The target is a DUF29 domain-containing protein from Cyanobacteriota.

Target sequence: MKKDTWLNQLQFLYEQDEHLWLTETIKLLKANRLAELDIQHLIEELEALSKRDKNRVESFLRQIIIHLLLWQYWSKEFELNHRHWQGEIATFRVQLNGYLSTNLEKYLLDNQEKIYQDAVFIVGQKTEISPHNFPLNCPYSLEQMLDRHWLPERN

Starting minibinder sequence: SKKRRNEMRRALQDLIEDTLDLVRDKGSPPEAKLATAQAIIAKLEALEAKHRGDPKEEVATLRMQLAVAMYLIKAYEEEIRREIRRGRSSSR

Computed backbone of the complex, before any changes:
Amino acid sequence: MKKDTWLNQLQFLYEQDEHLWLTETIKLLKANRLAELDIQHLIEELEALSKRDKNRVESFLRQIIIHLLLWQYWSKEFELNHRHWQGEIATFRVQLNGYLSTNLEKYLLDNQEKIYQDAVFIVGQKTEISPHNFPLNCPYSLEQMLDRHWLPERN
Amino acid sequence: SKKRRNEMRRALQDLIEDTLDLVRDKGSPPEAKLATAQAIIAKLEALEAKHRGDPKEEVATLRMQLAVAMYLIKAYEEEIRREIRRGRSSSR
């Protein structure tokens, strides 16, 4: 009765003040009042952390792929821009390598083709290159993309 | 330091994913899920101990996230133990 009302108030608090919700949740846990826990929002809190990290490493990898494609395929702009592209690749490699965990690396392996297709679309919007001129599947391994010393041979 | 904070964040990320995988696991036997929960708890306890002396301002958010993960997995461990006991008691 009163327990159900408190749980509903705690569940509502998650949407209004996540920090206070977390503080109250920790109090319940420390008091061993497990039946009053908002288990659904505990799971959602961890899922939000997971998604945020996944989105961040996905963004870093997408930027690496974009600039590898510019390096490899955009001959028209290479003389003017190749040092800029190398600088961007280096920057995103540093950020990505510093952020990766084992599970985030597995996430990137599992989603590499989607990230590649997004990168191809973006490059197609930025350049005169038809998307049909890029490989159908990602031509770079994750190991190559993370290697601070590797660049593809130019086409 | 920034290096120690990143070490904690990466380790915690892996343990959070392991915890979520366990919570989502519909197919494993309860005894296997219990062993997994116990392994995650041990790793979270080791991570907490490793970073206990770190400056509070550098790792406060990560310690809060670790506390959430630890309490969630301990609550889930107890539910798995109840499931095992119910299976033995009501098995016939």

All structures and binding outcomes here are computer predictions, not measurements.

## Mutant 1: methionine 64 to tryptophan

Met64, on helix 3 of the binder, rests against the target's Leu22 and Ile26. With tryptophan in its place, the binder's hold on the target is predicted to stay about the same. Trp64 touches the same residues, and the binder's Arg10 gains a contact with target Ser101. The larger ring seems to add little, and the starting design remains the running best.

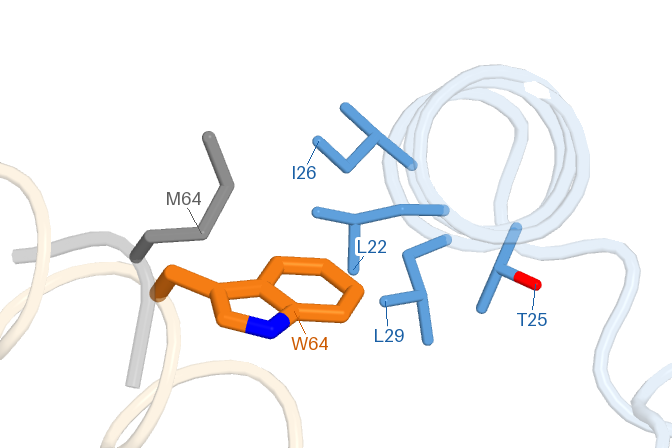
Methionine 64 to tryptophan, with the old side chain in gray, the new one in orange and target Leu22, Thr25, Ile26 and Leu29 in blue. In every panel, a dashed line is a polar contact in that particular model; the text counts only contacts that most of the models share.

## Mutant 2: glutamine 65 to isoleucine

The next binder residue, Gln65, lies against target Leu49. The isoleucine variant is predicted to be a far weaker binder than the running best. It cannot be placed reliably on the target, so no contacts explain the loss. A hydrophobic residue might seem a natural partner for leucine, but isoleucine branches near the backbone and may fit poorly where flexible glutamine sits comfortably.

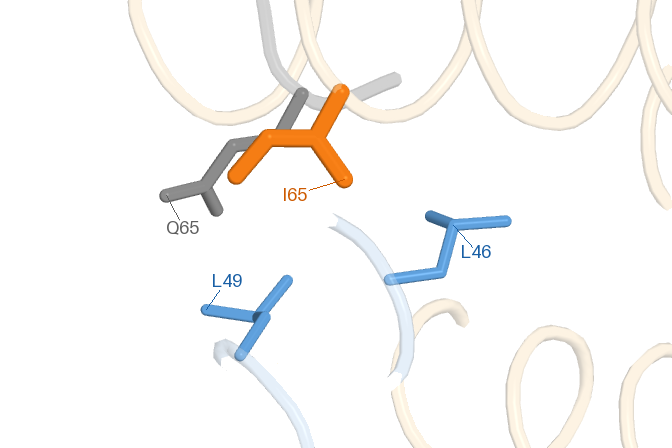
Glutamine 65 to isoleucine, beside target Leu46 and Leu49.

## Mutant 3: aspartate 18 to glutamate

Asp18, on binder helix 1, only grazes target Asn103. For the glutamate variant, the computed strength of binding is essentially unchanged. Glu18 keeps the negative charge and reaches farther, yet finds no lasting partner, which suggests a peripheral position.

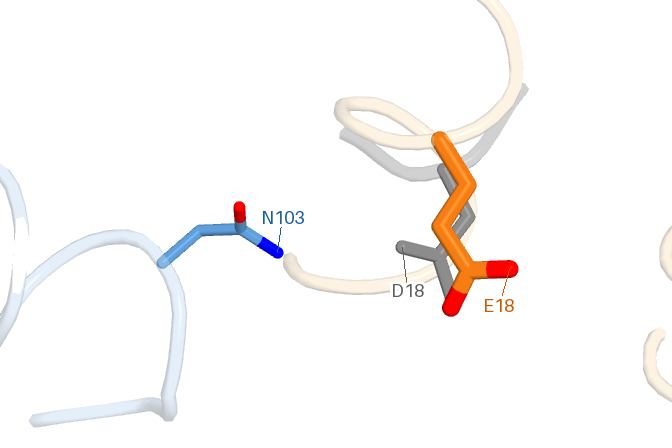
Aspartate 18 to glutamate, near target Asn103.

## Mutant 4: tyrosine 71 to tryptophan

Tyr71, on binder helix 3, leans on target Leu29. Changing it to tryptophan weakens predicted affinity for the target. The mutant's bound arrangement is uncertain, but one plausible reading is that the fused rings need more room than this part of the target offers.

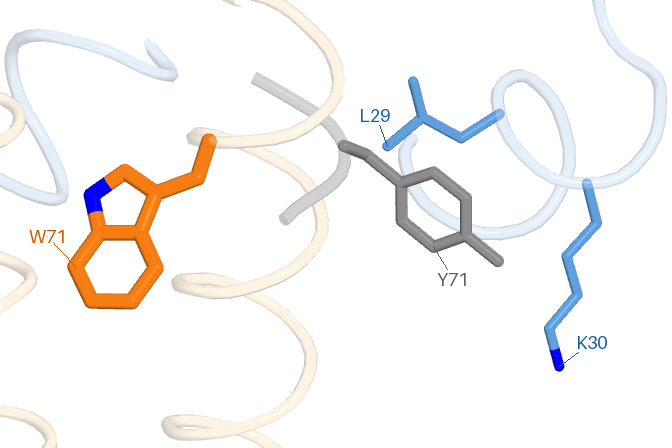
Tyrosine 71 to tryptophan, with the mutant overlaid on the earlier design's pose beside target Leu29 and Lys30.

## Mutant 5: arginine 9 to leucine

Arg9, on binder helix 1, hydrogen-bonds to the backbone of target Gly98 and Tyr99 and also lies against Tyr99. The predicted affinity of the leucine variant, set against the running best, comes out behind. No dependable complex emerges. A leucine side chain cannot donate hydrogen bonds to backbone carbonyls, which probably accounts for the loss.

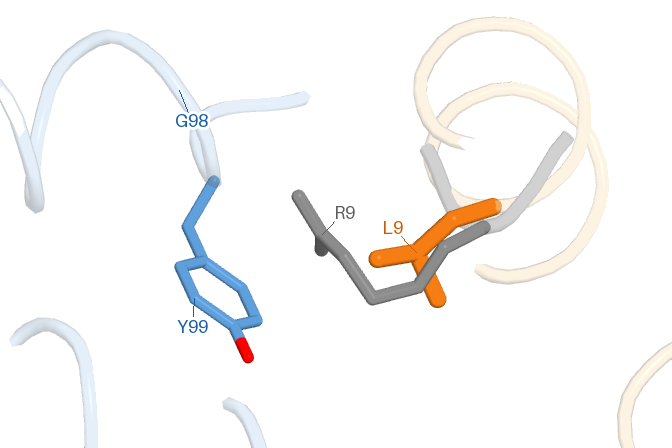
Arginine 9 to leucine, beside target Gly98 and Tyr99.

## Mutant 6: arginine 10 to valine

The binder's Arg10 also hydrogen-bonds to the backbone of target Gly98, while stretching along Tyr99 and Leu100. With valine here, the binder's hold is expected to loosen. The mutant has no well-defined position on the target. Short and nonpolar, valine likely gives up both the reach and the hydrogen bond, and it is also less suited to a helix.

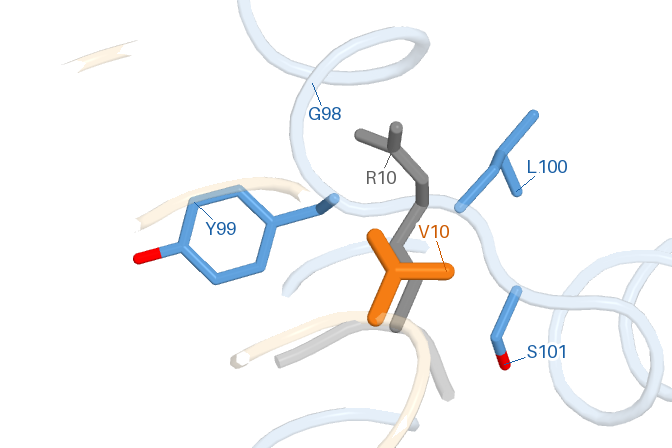
Arginine 10 to valine, with target Gly98, Tyr99, Leu100 and Ser101.

## Mutant 7: leucine 72 to methionine

Leu72, on binder helix 3, sits in a hydrophobic patch formed by target Ile39, Leu42, Ile43 and Leu46. The methionine variant is modelled as a weaker binder than the running best. Its placement is too uncertain to show why. Both residues are hydrophobic, so the cause may lie in methionine's longer, more flexible shape.

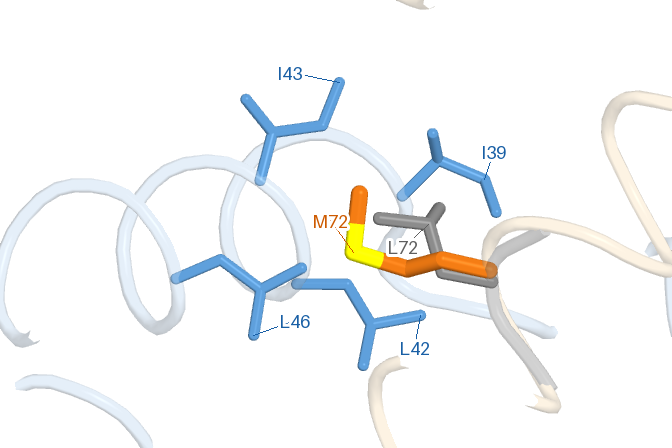
Leucine 72 to methionine, with the mutant overlaid on the earlier design's pose among target Ile39, Leu42, Ile43 and Leu46.

## Mutant 8: tyrosine 76 to leucine

Tyr76, farther along binder helix 3, has no consistent contact with the target. For the leucine variant, the predicted strength of binding persists at about the same level. Leu76 finds no partner either, which probably explains the indifference. Elsewhere, the binder's Gln13 loses touch with target Ser101 at no evident cost.

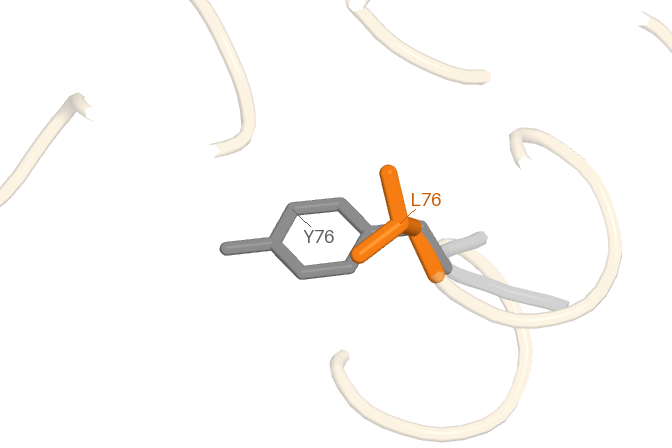
Tyrosine 76 to leucine, with no target residue close enough to draw.

## Mutant 9: threonine 19 to phenylalanine

Thr19, on binder helix 1, just brushes target Leu46. Changing it to phenylalanine leaves computed affinity much as it is. The ring does settle against Leu46, but the binder's Met64 parts from target Leu22, and its Leu72 from target Ile43. Packing gained on one helix may be offset on the other, and the change is not kept.

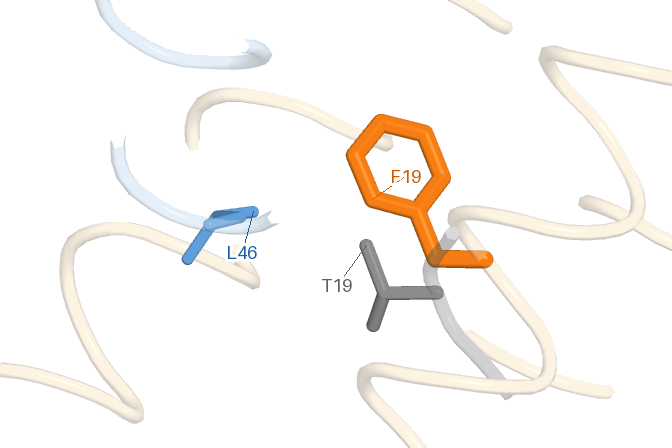
Threonine 19 to phenylalanine, beside target Leu46.

## Mutant 10: leucine 20 to serine

Leu20, on binder helix 1, presses against target Leu46 and Glu47. The predicted affinity of the serine variant comes out far behind that of the running best. No reliable bound structure is obtained. Leucine probably shields the nonpolar surface around target Leu46 from water, a job that small, polar serine cannot do.

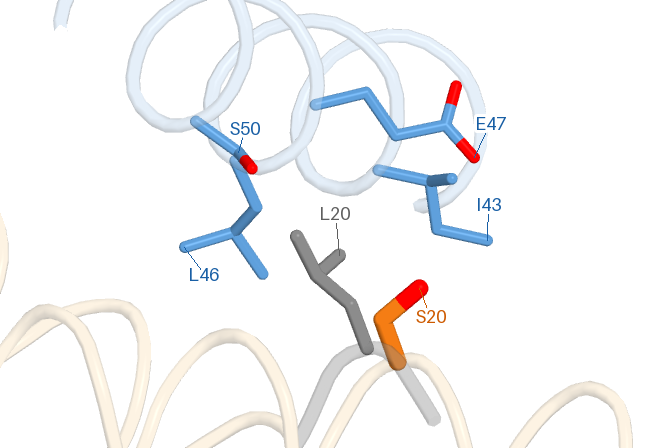
Leucine 20 to serine, with target Ile43, Leu46, Glu47 and Ser50.

## Mutant 11: glutamine 13 to serine

Gln13, on binder helix 1, touches target Asp53, Ser101 and Leu104 without hydrogen-bonding to them. Provided serine takes its place, the binder's hold is predicted to tighten greatly. Ser13 hydrogen-bonds to target Ser101 and Asn103, its backbone also bonds to Asn103, and the binder's Arg10 now reaches target Ser101. The short side chain appears to put a hydroxyl just where these polar groups can use it, whereas glutamine may be too long. This mutant becomes the running best.

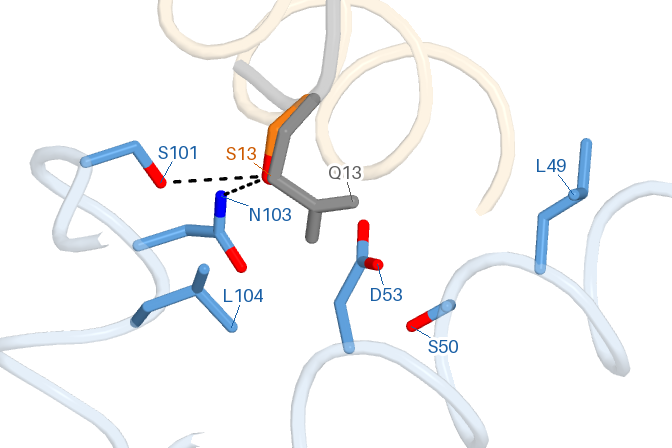
Glutamine 13 to serine, among target Leu49, Ser50, Asp53, Ser101, Asn103 and Leu104.

## Mutant 12: glutamate 79 to isoleucine

In the running best, which now carries Ser13, Glu79 on helix 3 makes no stable contact with the target. The isoleucine variant is predicted to be a stronger binder. Ile79 has no stable contact either, so direct packing does not explain the gain, although binder Ile16 now meets target Leu49 and binder Glu78 meets target Leu34. Removing a charge near the target's hydrophobic Ile39 may help the helix settle. The change is carried forward.

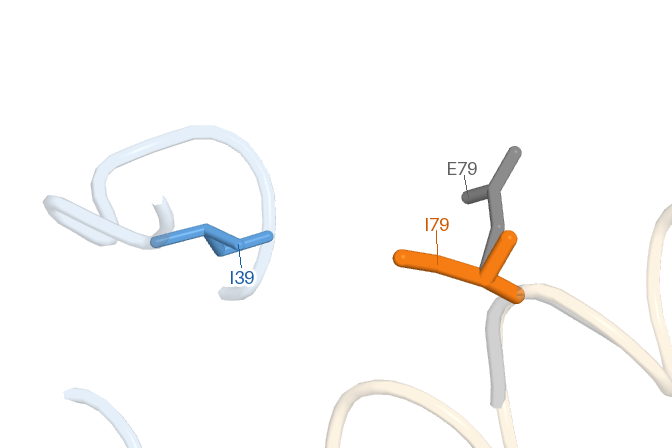
Glutamate 79 to isoleucine, with the previous binder overlaid on the new pose near target Ile39.

## Mutant 13: valine 68 to leucine

Val68, on binder helix 3, contacts target Leu46 in the running best. For the leucine variant, the modelled strength of binding grows. Leu68 reaches target Leu22 and Leu42 instead, while the binder's Asp14, Ile16 and Thr19 lose packing against target Ser101, Leu49 and Leu46, respectively. Leucine's longer reach into this hydrophobic patch, and its preference for helices, plausibly outweigh those losses. Leu68 joins Ser13 and Ile79 in the running best.

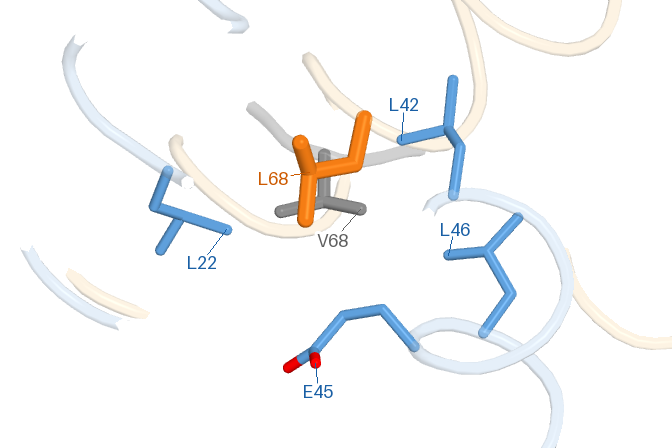
Valine 68 to leucine, with target Leu22, Leu42, Glu45 and Leu46.

## Mutant 14: arginine 9 to glycine

The binder's Arg9 still bonds to the backbone of target Gly98 and Tyr99 and rests on Tyr99. Changing it to glycine lowers predicted affinity. Gly9 keeps no regular contact with the target and may also make the helix less stable. Since leucine falls behind here too, arginine's hydrogen bonds are the likely common factor.

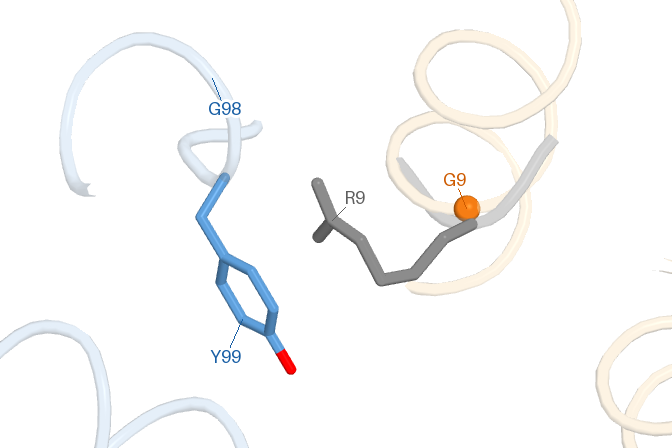
Arginine 9 to glycine, beside target Gly98 and Tyr99.

## Mutant 15: aspartate 14 to isoleucine

Asp14, on binder helix 1, hydrogen-bonds to target Ser101 and Asn103 and to the backbone of Thr102 and Asn103. The computed affinity of the isoleucine variant, set against the running best, comes out behind. Ile14 touches Ser101 and Asn103 but forms none of those bonds. The binder's Ser13 also trades its bond to target Ser101 for one to Asp53, and binder Glu17 leaves target Asn103. A target helix begins at Thr102, and its exposed backbone amides likely favor a carboxylate over a hydrocarbon.

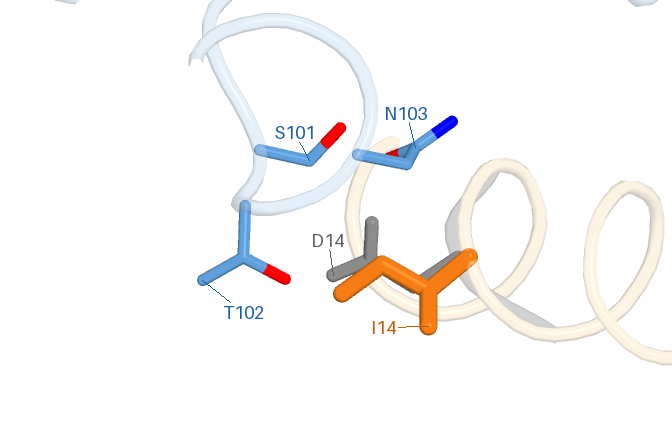
Aspartate 14 to isoleucine, with target Ser101, Thr102 and Asn103.

## Mutant 16: methionine 64 to isoleucine

The binder's Met64 continues to lie against target Leu22 and Ile26. With isoleucine present, the binder's hold is expected to remain much the same. Ile64 keeps only the contact with Leu22. Together with the tryptophan mutant, this suggests a position that accepts hydrophobic side chains of varied shape. Methionine stays in the running best.

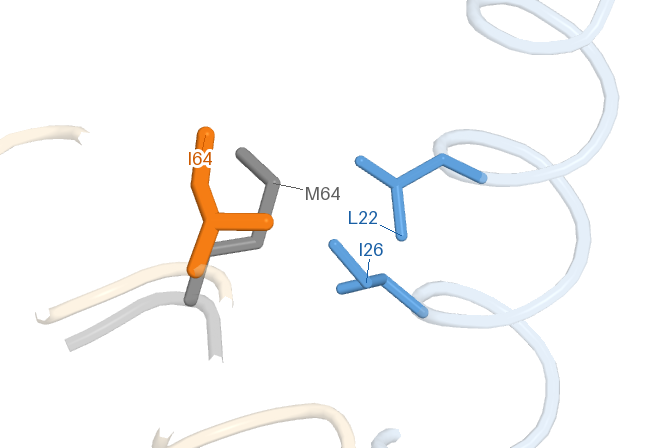
Methionine 64 to isoleucine, beside target Leu22 and Ile26.

## Mutant 17: leucine 72 to serine

The binder's Leu72 now contacts target Leu42, Ile43 and Leu46. The serine variant is about level with the running best in predicted binding. Ser72 touches only Leu46. Binder Leu68 shifts from target Leu22 to Glu45 and Leu46, binder Thr19 regains target Leu46, and the salt bridge from binder Arg24 to target Glu47 is lost.

Neighbors may compensate for a small residue more easily than they accommodate methionine, though that earlier change is made in a binder without Ser13, Leu68 or Ile79. Leucine is retained.

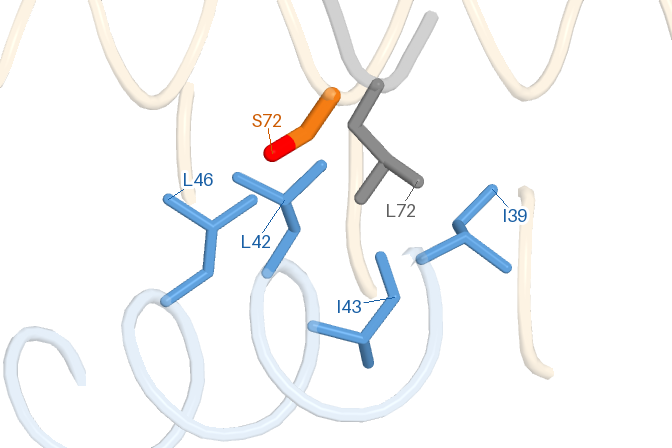
Leucine 72 to serine, among target Ile39, Leu42, Ile43 and Leu46.

## Mutant 18: tyrosine 71 to alanine

The binder's Tyr71 still leans on target Leu29. For the alanine variant, the predicted strength of binding grows. Ala71 nestles among target Leu29, Leu37 and Leu42, and the binder's Leu68, Ala69 and Met70 gain contacts with target Trp21, Leu46 and Leu29, respectively. Removing the ring probably lets helix 3 lie closer to the target, a reading that also fits the loss with bulkier tryptophan. The change is kept.

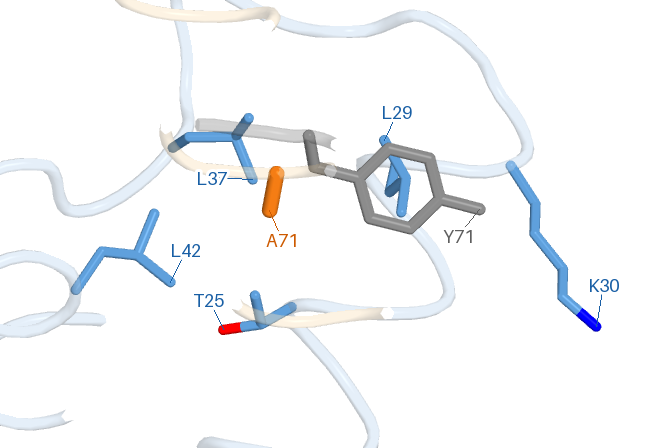
Tyrosine 71 to alanine, with target Thr25, Leu29, Lys30, Leu37 and Leu42.

## The resulting design

The best design overall combines glutamine 13 to serine, valine 68 to leucine, tyrosine 71 to alanine and glutamate 79 to isoleucine. It is predicted to bind far more strongly than the starting design, and its interface is modelled with confidence.

Final sequence: SKKRRNEMRRALSDLIEDTLDLVRDKGSPPEAKLATAQAIIAKLEALEAKHRGDPKEEVATLRMQLALAMALIKAYEEIIRREIRRGRSSSR

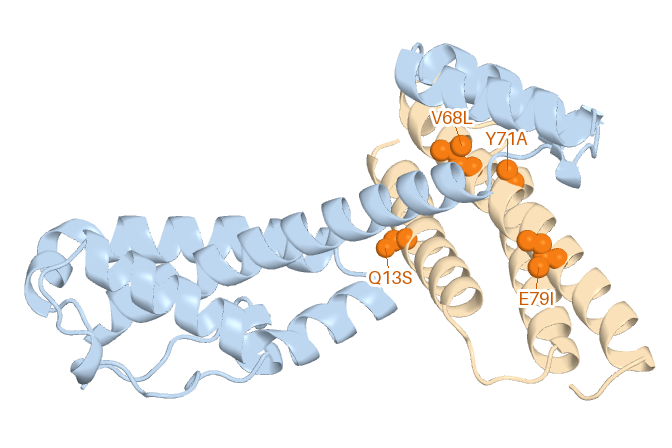
The whole final complex, with the target in pale blue, the binder in pale orange and the side chains that differ from the start as orange spheres.

## What the target wants from a binder

On binder helix 1, the predictions favor polar side chains matched to the target's stretch from Gly98 to Asn103: arginines at 9 and 10 to reach the backbone, a small hydroxyl at 13, and aspartate at 14 to meet the start of a target helix. Farther along, they favor hydrophobic Leu20 against target Leu46. It is flanked by binder Glu17 and Arg24, whose salt bridges to target Lys54 and Glu47 are not directly tested.

On helix 3, they favor a close hydrophobic fit: leucine at 68 against target Trp21, Leu22 and Leu42, a small alanine at 71, and isoleucine at 79, which touches target Ile39 in the final complex. Glutamine is preferred to isoleucine at 65, while binder positions 18, 19, 64 and 76 tolerate the changes tried.

The predictions argue against nonpolar replacements at binder positions 9, 10 and 14, a small polar residue at 20, large rings at 71 and methionine at 72. Added bulk is no general remedy on this surface, where a smaller side chain can give the better modelled fit.